Study Guide: A Minibinder for a DinB Superfamily Protein

The target is a DinB superfamily protein from Propionibacteriaceae, and the binder is a 66-residue minibinder.

Target sequence: MSETAVPPSATPDDKDWTWTTRSPCAECGFDPSACPTGSFPTAIREFAARVETAIMGPDATLRPDPTTWSTVEYAYHVADVCEVMSQRLDAMLATAPAAARFESWDGEAVAVEKEYWRATPADVRELLRERAEAAATRFASPVGDQWEARGLRGDGVGFTAHSLGLYLLHELAHHAHDVEGSPV

Starting binder, the first parent sequence: MDFYKKYPNNFEALVIGLYLALDSKDSEGIEEYAAWLRKYEKKLEPDSAKARVIRKLLERVEESKQ

Here is the predicted structure of the unmutated complex.
């Protein structure tokens, strides 16, 4: 199961969506309790490297079917997620103690706008390398109470810098799993 | 080339199908995918990211008729 997950509750006034980063993912095995904040830079780099390796393989541009991304498309998505989460972290730290506000991000709309389906492995590998290293560096920077800096996504989901980092790690781990488990 | 026609309720398949039809100047494909995308758009919130993508693409369809 690629990017689809059980939809969250649609009651924005009462929800605390940050708890969804507190449970192991049954599909990819990511366990947020195993990832202290000090491990974030290493984990980002390691998961990204697995995706970078996968896009060097044969058939990296081939979708297994028209509704399932190719390896290159997943890699481009991961690169964009790295940038989005880095920008959100920056906004949260700059806005603290008030919560930063940011719009929801629609990965499917972005994928077609940026034409992921036409992207080349070499270009995407370089982009992912740059974006993942930038994200790892950015998530190395919070100290102490900065990890409690807050963000509010346009759909009402709240984050701390800590839970944002866990969310990024899950995206990376899940898509590393997706590309490594995909048949040729 | 109707590879993406088999998925009329899949957002990406419809968008990619229309891009390919426009690139190949396939007038019948352009009309078919545009019609499916207009139908799909009615299900979306008007200011959603997907709705904006569809409207931009439909503008290209109208320009291609000139």
């Amino acid at each position: 199961m690629s990017e689809t997950a059980v939809p969250p509750s649609a009651t924005p006034d009462d929800k605390d969506w940050t708890w969804t980063t507190r449970s192991p993912c049954a599909e990819c095995g990511f366990d947020p309790s195993a990832c202290p904040t000090g491990s974030f830079p290493t984990a980002i780099r390691e998961f990204a490297a697995r995706v970078e390796t996968a896009i060097m393989g044969p058939d990296a541009t081939l979708r297994p079917d028209p509704t399932t991304w190719s390896t290159v498309e997943y890699a481009y998505h991961v690169a964009d997620v790295c940038e989005v989460m880095s920008q959100r972290l920056d906004a949260m730290l700059a806005t603290a103690p008030a919560a930063a506000r940011f719009e929801s991000w629609d990965g499917e709309a972005v994928a077609v706008e940026k034409e992921y389906w036409r992207a080349t492995p070499a270009d995407v590998r370089e982009l992912l390398r740059e974006r993942a290293e930038a994200a790892a560096t950015r998530f190395a920077s919070p100290v102490g109470d900065q990890w409690e800096a807050r963000g509010l996504r346009g759909d009402g989901v709240g984050f701390t810098a800590h839970s944002l980092g866990l969310y990024l790690l899950h995206e990376l781990a899940h898509h590393a799993h997706d590309v490594e488990g995909s048949p040729v | 080339m109707d590879f993406y026609k088999k998925y009329p309720n899949n957002f990406e398949a419809l968008v990619i199908g229309l891009y390919l039809a426009l690139d190949s100047k396939d007038s019948e494909g352009i009309e078919e995918y545009a019609a499916w995308l207009r139908k799909y758009e009615k299900k979306l919130e008007p200011d959603s990211a997907k709705a904006r993508v569809i409207r931009k693409l439909l503008e290209r369809v109208e320009e291609s008729k000139q």

No laboratory binding measurements support the outcomes below; they are computed predictions, and so are the structures.

Round 1

Q: Leu20 sits on the binder's first helix, where it packs against the target's Trp117. The change is L20W, which replaces a mid-sized aliphatic side chain with a large aromatic one. Rate L20W as a modification to the binder's binding.

A: Harmful, most likely; the variant is predicted to be plainly worse, so Leu20 stays. In the model the binder shifts on the target, and Trp20 finds no lasting contact there. The binder's Glu12 stops packing on the target's Trp69 and ends up near Glu73, a residue of the same charge. A likely reason is that tryptophan is too bulky for the space leucine occupies.

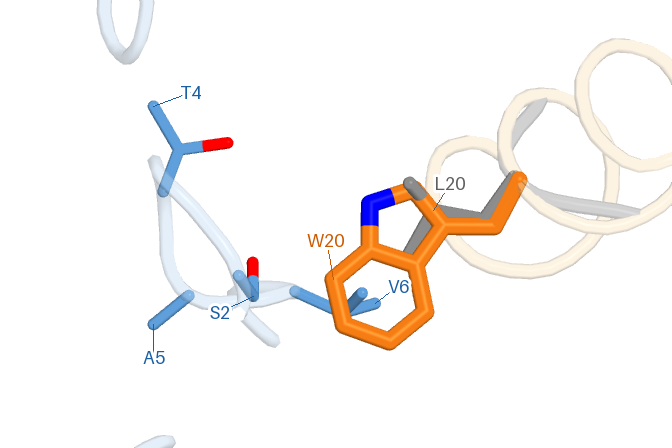
Close-up of L20W, with the old side chain in gray, the new one in orange and the target's Ser2, Thr4, Ala5 and Val6 in blue; the old binder is laid onto the new pose. Dashes in these pictures mark polar contacts in a single prediction; the text counts only contacts that most of the models share.

Round 2

Q: Ile16, one turn before Leu20 on the same helix, also packs against the target's Trp117. The change is I16V, which keeps the side chain branched and greasy but shortens it by one carbon. Would the I16V variant outcompete the parent sequence for the target?

A: No, plausibly it would lose, and by a wide margin in the prediction. Ile16 is kept. The model settles on no trustworthy placement for this variant, so no new contacts can be read. Valine's shorter reach toward Trp117 may be part of the problem, though the contacts cannot confirm it.

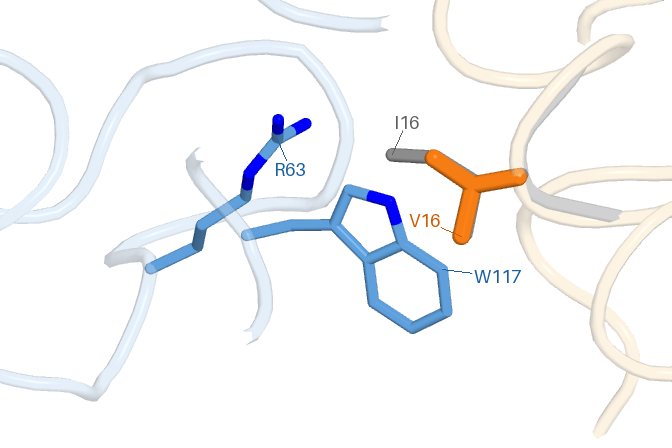
Close-up of I16V, laid onto the earlier design's pose, with the target's Arg63 and Trp117.

Round 3

Q: Glu12, on the first helix, is busy: it forms a salt bridge with the target's Arg63, hydrogen-bonds to Trp69, and packs on Trp69 and Val112. The change is E12L, which removes the charge and puts an aliphatic side chain in its place. Does E12L weaken binding?

A: No, it is predicted to strengthen it, by a plain margin. Leu12 joins the parent sequence. The salt bridge is gone, but Leu12 packs on the target's Trp69 and Glu108, and its backbone hydrogen-bonds to Arg63. Nearby, the binder's Ala13 now touches Pro66, Ile16 reaches Arg63, and Tyr19 hydrogen-bonds to Glu115. A plausible reading is that a nonpolar side chain suits the surface beside Trp69 better than a charged one, even at the price of a salt bridge.

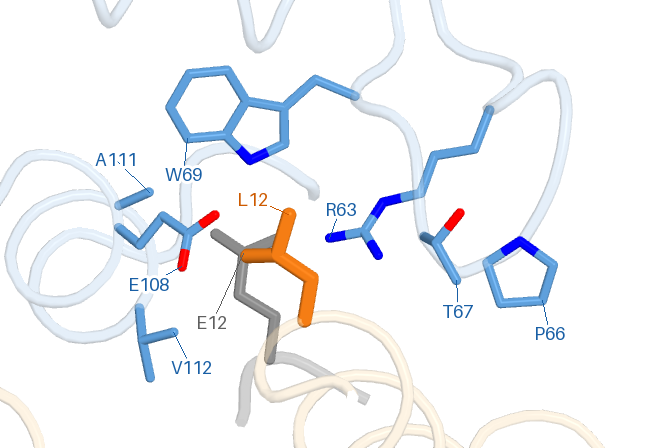
Close-up of E12L with the target's Arg63, Pro66, Thr67, Trp69, Glu108, Ala111 and Val112.

Round 4

Q: Two changes come together, Y7S + L44G. Tyr7 lies in the loop before the first helix and packs on the target's Pro66 and Thr67. Leu44 lies in a later loop and has no steady contact with the target. Is Y7S + L44G expected to be affinity-enhancing or affinity-reducing?

A: Expected to be reducing, and strongly so. Both original residues stay. No reliable pose emerges, so the new contacts are unknown. Serine is too small to replace tyrosine's aromatic surface against Pro66, which may matter here, but the pair cannot show how much of the loss belongs to either change.

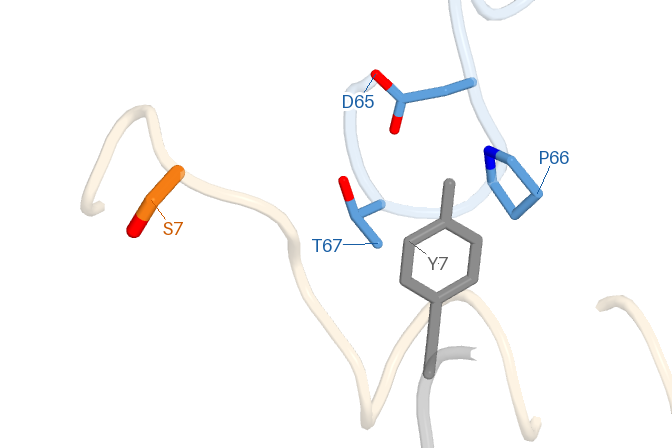
Close-up of Y7S, laid onto the earlier design's pose, with the target's Asp65, Pro66 and Thr67.

Round 5

Q: The changes are F3W + K50Y. Phe3, in the binder's opening loop, packs on the target's Pro66. Lys50, on the third helix, packs on Asp106 and Glu108 and forms salt bridges with both. Rate F3W + K50Y as a modification to the binder's binding.

A: Harmful, most likely, with a large predicted loss. Phe3 and Lys50 remain. Again the model offers no dependable pose. Tyrosine carries no positive charge to pair with the target's two acids, which is a likely contributor, but F3W is not tested apart from it.

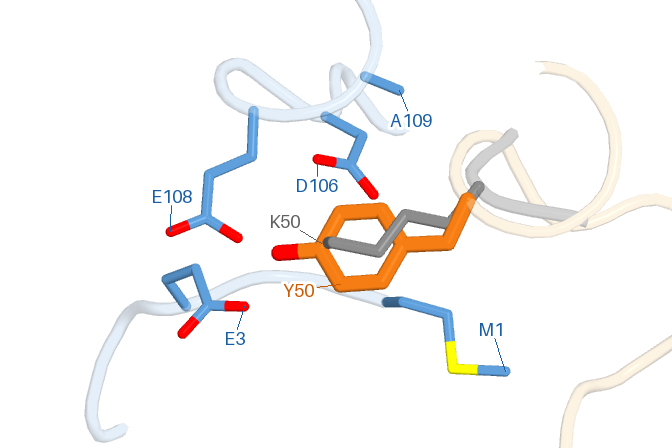
Close-up of K50Y, laid onto the earlier design's pose, with the target's Met1, Glu3, Asp106, Glu108 and Ala109.

Round 6

Q: Back to position 12, now leucine in the parent sequence, with its backbone hydrogen-bonded to the target's Arg63 and its side chain on Trp69 and Glu108. The change is L12Y, to a larger aromatic residue with a hydroxyl group. Would the L12Y variant outcompete the parent sequence for the target?

A: No, plausibly it would lose, and the predicted gap is large. Leu12 stays. Yet Tyr12 makes more contacts, not fewer: hydrogen bonds to the target's Arg63 and Glu73, and packing on Arg63, Trp69, Ala111, Val112 and Trp117. The whole binder shifts in the process. Tyrosine's extra size may force that shift, a reminder that a longer list of contacts need not mean a better predicted binder.

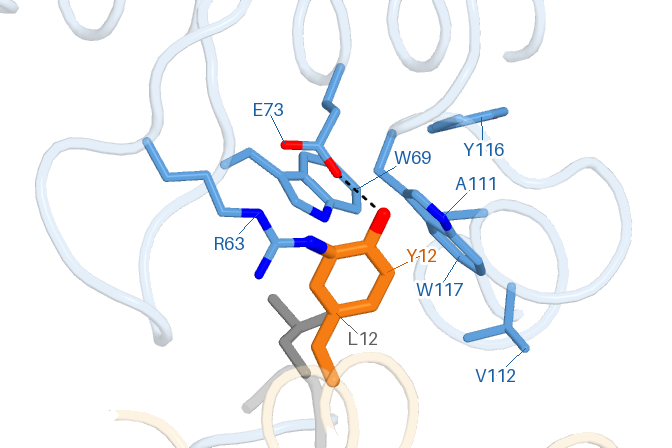
Close-up of L12Y with the target's Arg63, Trp69, Glu73, Ala111, Val112, Tyr116 and Trp117.

Round 7

Q: The changes are F3Y + F11A. Phe3 packs on the target's Pro66 from the opening loop. Phe11, at the start of the first helix, packs on Glu108 and Val112. Does F3Y + F11A weaken binding?

A: Yes, it does, heavily, according to the prediction. Both phenylalanines are retained. The variant has no pose worth trusting, so its contacts stay unknown. Alanine gives up most of the nonpolar surface that Phe11 offers Val112, which may explain some of the loss, but the two changes are not separated.

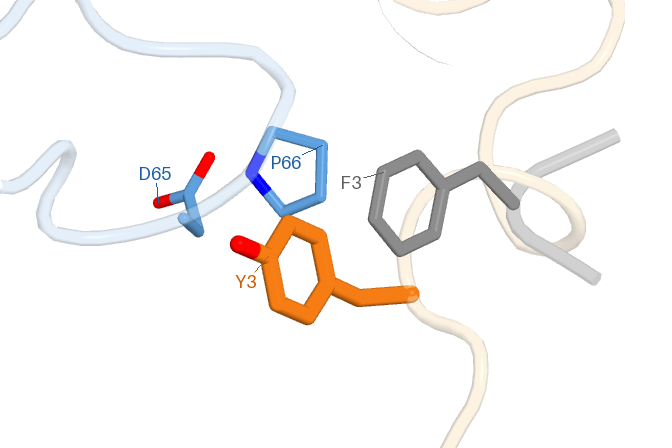
Close-up of F3Y, laid onto the earlier design's pose, with the target's Asp65 and Pro66.

Round 8

Q: The changes are L12E + E45S. Leu12 touches the target's Trp69 and Glu108, and its backbone hydrogen-bonds to Arg63. Glu45, in the loop before the third helix, has no steady target contact. Is L12E + E45S expected to be affinity-enhancing or affinity-reducing?

A: Expected to be reducing, by a plain margin. Leu12 and Glu45 stay. Glu12 regains its salt bridge with the target's Arg63 and its hydrogen bond to Trp69, and packs on Val112, but it lies near the like-charged Glu73. The pose shifts: the binder's Leu20 packs on Trp117, while Ala13 loses Pro66, Ile16 loses Arg63 and Tyr19 loses its hydrogen bond to Glu115. The result agrees with round 3, where leucine replaced glutamate on its own, though any effect of E45S remains unseparated.

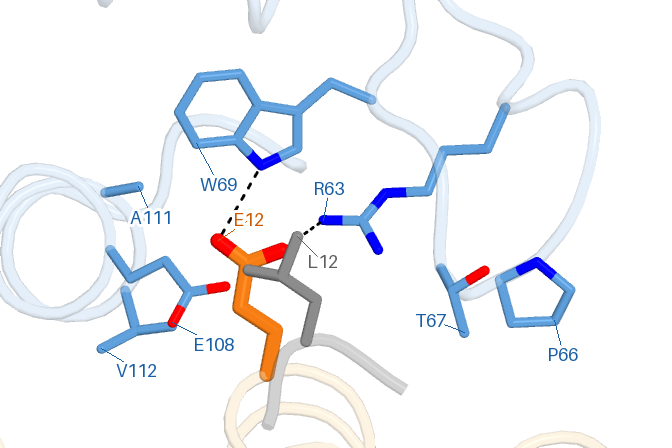
Close-up of L12E, from the pair with E45S, with the target's Arg63, Pro66, Thr67, Trp69, Glu108, Ala111 and Val112.

Round 9

Q: The changes are L12E + A49S. Leu12 has the same contacts as before. Ala49, on the third helix, packs on the target's Asp106. Rate L12E + A49S as a modification to the binder's binding.

A: Harmful, most likely, and the predicted loss is large. The parent sequence is unchanged. Glu12 again pairs with the target's Arg63, hydrogen-bonds to Trp69, and packs on Trp69, Glu108 and Val112. Ser49 still rests on Asp106. The neighboring contacts from Ala13 to Pro66, Ile16 to Arg63 and Tyr19 to Glu115 disappear. Glutamate at 12 fits the earlier pattern, but the contacts do not say whether A49S adds to the damage.

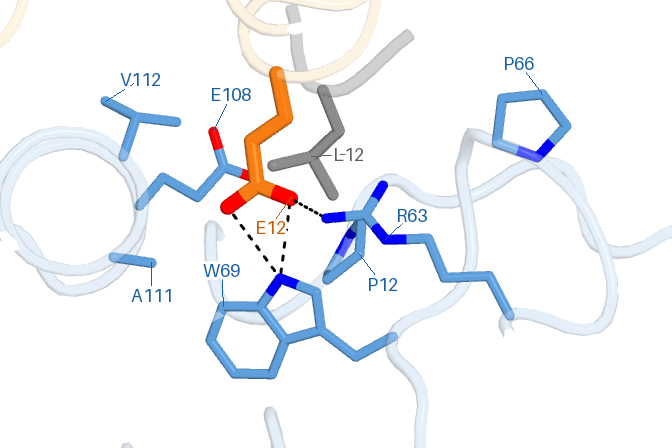
Close-up of L12E, from the pair with A49S, with the target's Pro12, Arg63, Pro66, Trp69, Glu108, Ala111 and Val112.

Round 10

Q: The changes are I16L + E45D. Ile16 now packs on both Arg63 and Trp117 of the target. Glu45 still touches nothing steadily. The first change moves a branch point along a side chain of the same size; the second shortens an acid but keeps its charge. Would the I16L + E45D variant outcompete the parent sequence for the target?

A: Yes, plausibly it would, by a plain predicted margin. Leu16 and Asp45 both enter the parent sequence. Leu16 packs on the same two target residues as isoleucine did, and Asp45 has no steady contact. Elsewhere, the binder's Phe11 gains Ala109 while Val53 loses Glu113. These contacts do not explain the improvement, and neither change can claim it alone.

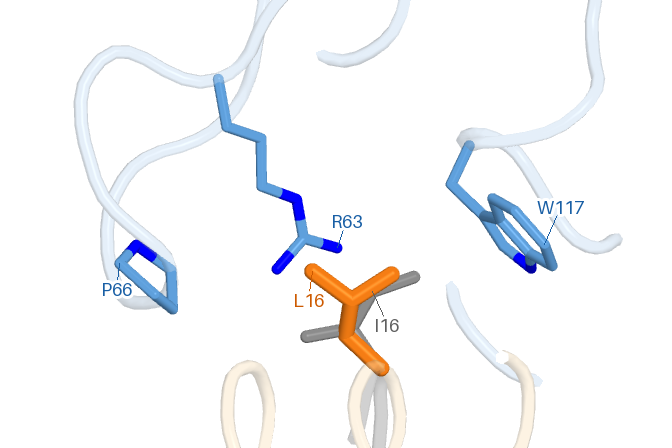
Close-up of I16L with the target's Arg63, Pro66 and Trp117.

Round 11

Q: The changes are L14V + V15A, side by side on the first helix. Leu14 has no steady target contact, while Val15 packs on the target's Val112. Both changes trim an aliphatic side chain. Does L14V + V15A weaken binding?

A: No, it is predicted to strengthen it, again plainly. Val14 and Ala15 are carried forward. Ala15 still packs on the target's Val112. The binder's Tyr19 now packs there too, and its side chain hydrogen-bonds to the backbone of Val112. Val53 touches Glu113 again, while Phe11 loses Ala109. Smaller side chains may let the helix sit better against Val112, but this round does not separate the two.

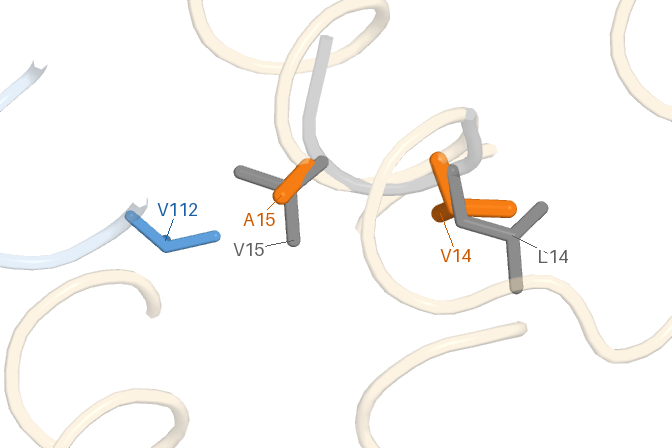
Close-up of V15A and L14V with the target's Val112.

Round 12

Q: The changes are F3I + N9D. Phe3 packs on the target's Pro66. Asn9, in the same opening loop, has no steady contact. Is F3I + N9D expected to be affinity-enhancing or affinity-reducing?

A: Expected to be neither; the variant and the parent sequence come out about level, and the parent sequence is kept. Ile3 loses the contact with Pro66, and Asp9 gains none. The simplest inference is that Phe3's contact contributes little, although an offsetting effect from N9D cannot be excluded.

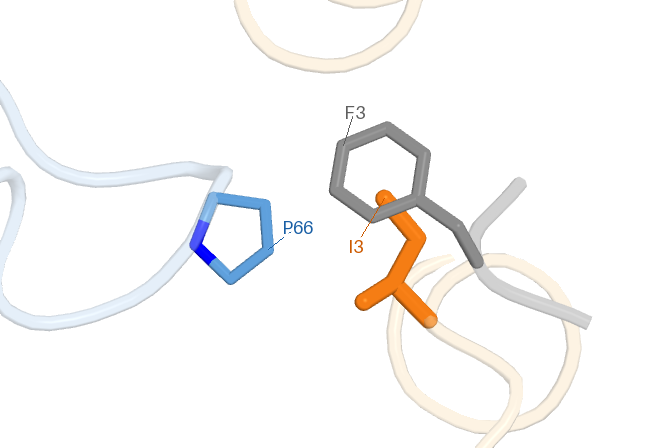
Close-up of F3I with the target's Pro66.

Round 13

Q: Lys39 lies on the second helix and has no steady contact with the target. The change is K39E, a full reversal of charge. Rate K39E as a modification to the binder's binding.

A: Neutral, most likely. The prediction shows no clear difference, and Lys39 stays. Glu39 has no steady target contact either, so even a reversed charge probably has little to act on here.

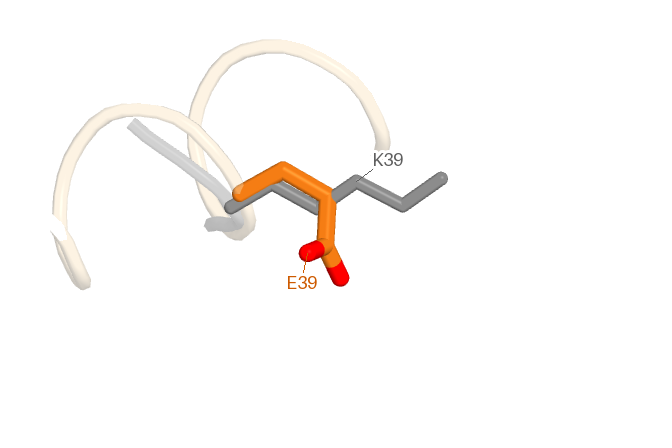
Close-up of K39E, where no target residue is close enough to be drawn.

Round 14

Q: Ala13, on the first helix, packs on the target's Pro66. The change is A13T, which adds bulk and a hydroxyl group. Would the A13T variant outcompete the parent sequence for the target?

A: No, plausibly it would lose, by a large predicted margin. Ala13 stays. Thr13 still packs on Pro66, and the binder's Tyr7 and Phe11 even gain Asp65 and Ala109. What disappears is the hydrogen bond from Leu12's backbone to the target's Arg63. Threonine's added bulk may disturb a close fit at this point.

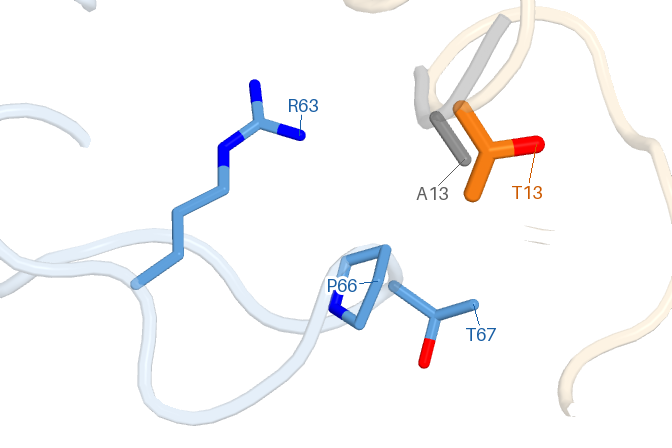
Close-up of A13T with the target's Arg63, Pro66 and Thr67.

Round 15

Q: Tyr19, on the first helix, packs on the target's Val112, Glu115 and Trp117, and its side chain hydrogen-bonds to the backbone of Val112. The change is Y19V. Does Y19V weaken binding?

A: Yes, it does, and the predicted drop is large. Tyr19 is kept. Val19 holds on to Trp117 alone, and the neighboring Leu20 loses its own contact with Trp117. Valine is smaller and has no hydroxyl group, so it can neither cover the same surface nor make the hydrogen bond, which probably accounts for much of the loss.

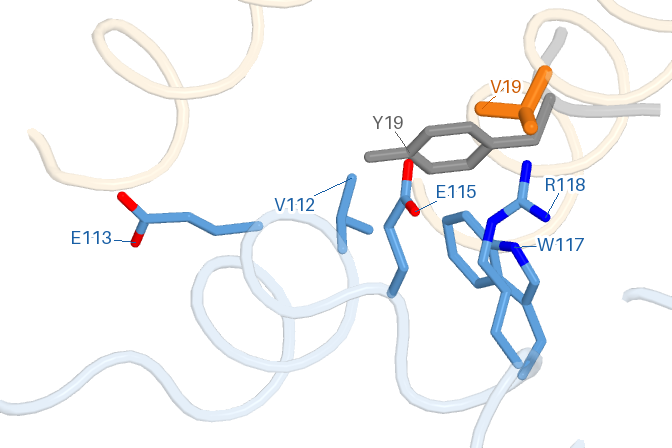
Close-up of Y19V with the target's Val112, Glu113, Glu115, Trp117 and Arg118.

Round 16

Q: Ala15 packs on the target's Val112. The change is A15V, which restores the earlier valine while Val14 stays in place. Is A15V expected to be affinity-enhancing or affinity-reducing?

A: Expected to be reducing, strongly. Ala15 stays. Val15 still packs on the target's Val112, and the binder's Leu57 joins it there, but the pose shifts. Tyr19 loses Val112, Leu20 loses Trp117 and Val53 loses Glu113. The extra bulk of valine probably pushes the helix out of its better position. With only position 15 altered, this round supports alanine there when residue 14 is valine.

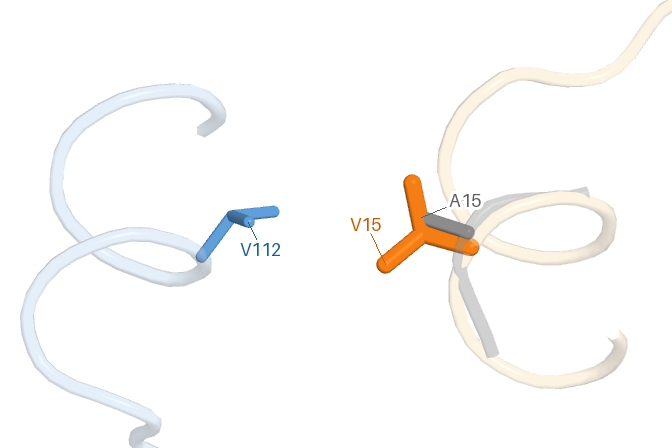
Close-up of A15V, with the old binder laid onto the new pose and the target's Val112.

The overall best is therefore the parent sequence left by round 11. It carries E12L, I16L, E45D, L14V and V15A, and is predicted to bind far better than the starting binder.

Final binder: MDFYKKYPNNFLAVALGLYLALDSKDSEGIEEYAAWLRKYEKKLDPDSAKARVIRKLLERVEESKQ

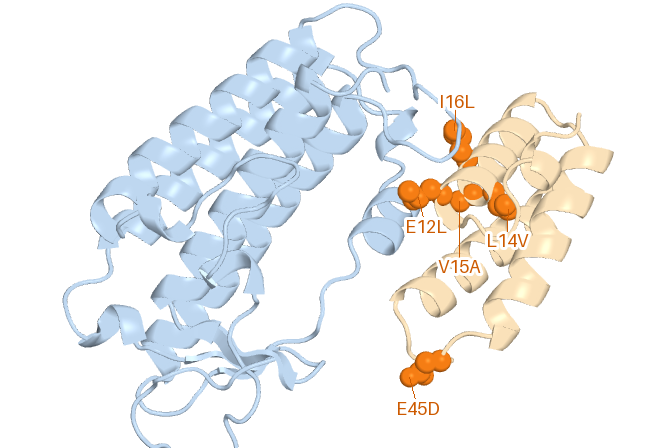
The whole final complex, with the target in pale blue, the binder in pale orange, and the side chains that differ from the start as orange spheres.

What this target wants from a binder

The predictions favor a first helix that carries most of the interface with closely fitted, mostly nonpolar side chains. Position 12 favors leucine beside the target's Trp69; glutamate and the larger tyrosine both fare worse. Position 13 favors small alanine against Pro66, and position 15 favors alanine over valine against Val112. Position 16 wants an aliphatic side chain longer than valine to meet Trp117; leucine may improve on isoleucine, but it was tried only with E45D. Position 19 wants tyrosine, for both its surface and its hydrogen bond, and position 20 favors leucine over tryptophan.

Some lessons are less certain because changes came in pairs. Keeping aromatic Tyr7 and Phe11, and positive Lys50 opposite Asp106 and Glu108, looks prudent. Phe3 seems more replaceable. Lys39, far from the target, tolerates a reversed charge. In the final model, Asp23 pairs with the target's Arg118, Arg52 and Lys56 with Glu113, and Arg60 with Glu115, but none of these was tested.

What to avoid, on these predictions, is added bulk where the helix sits close, shortened side chains facing Trp117, and the assumption that more contacts or an extra salt bridge must mean tighter binding.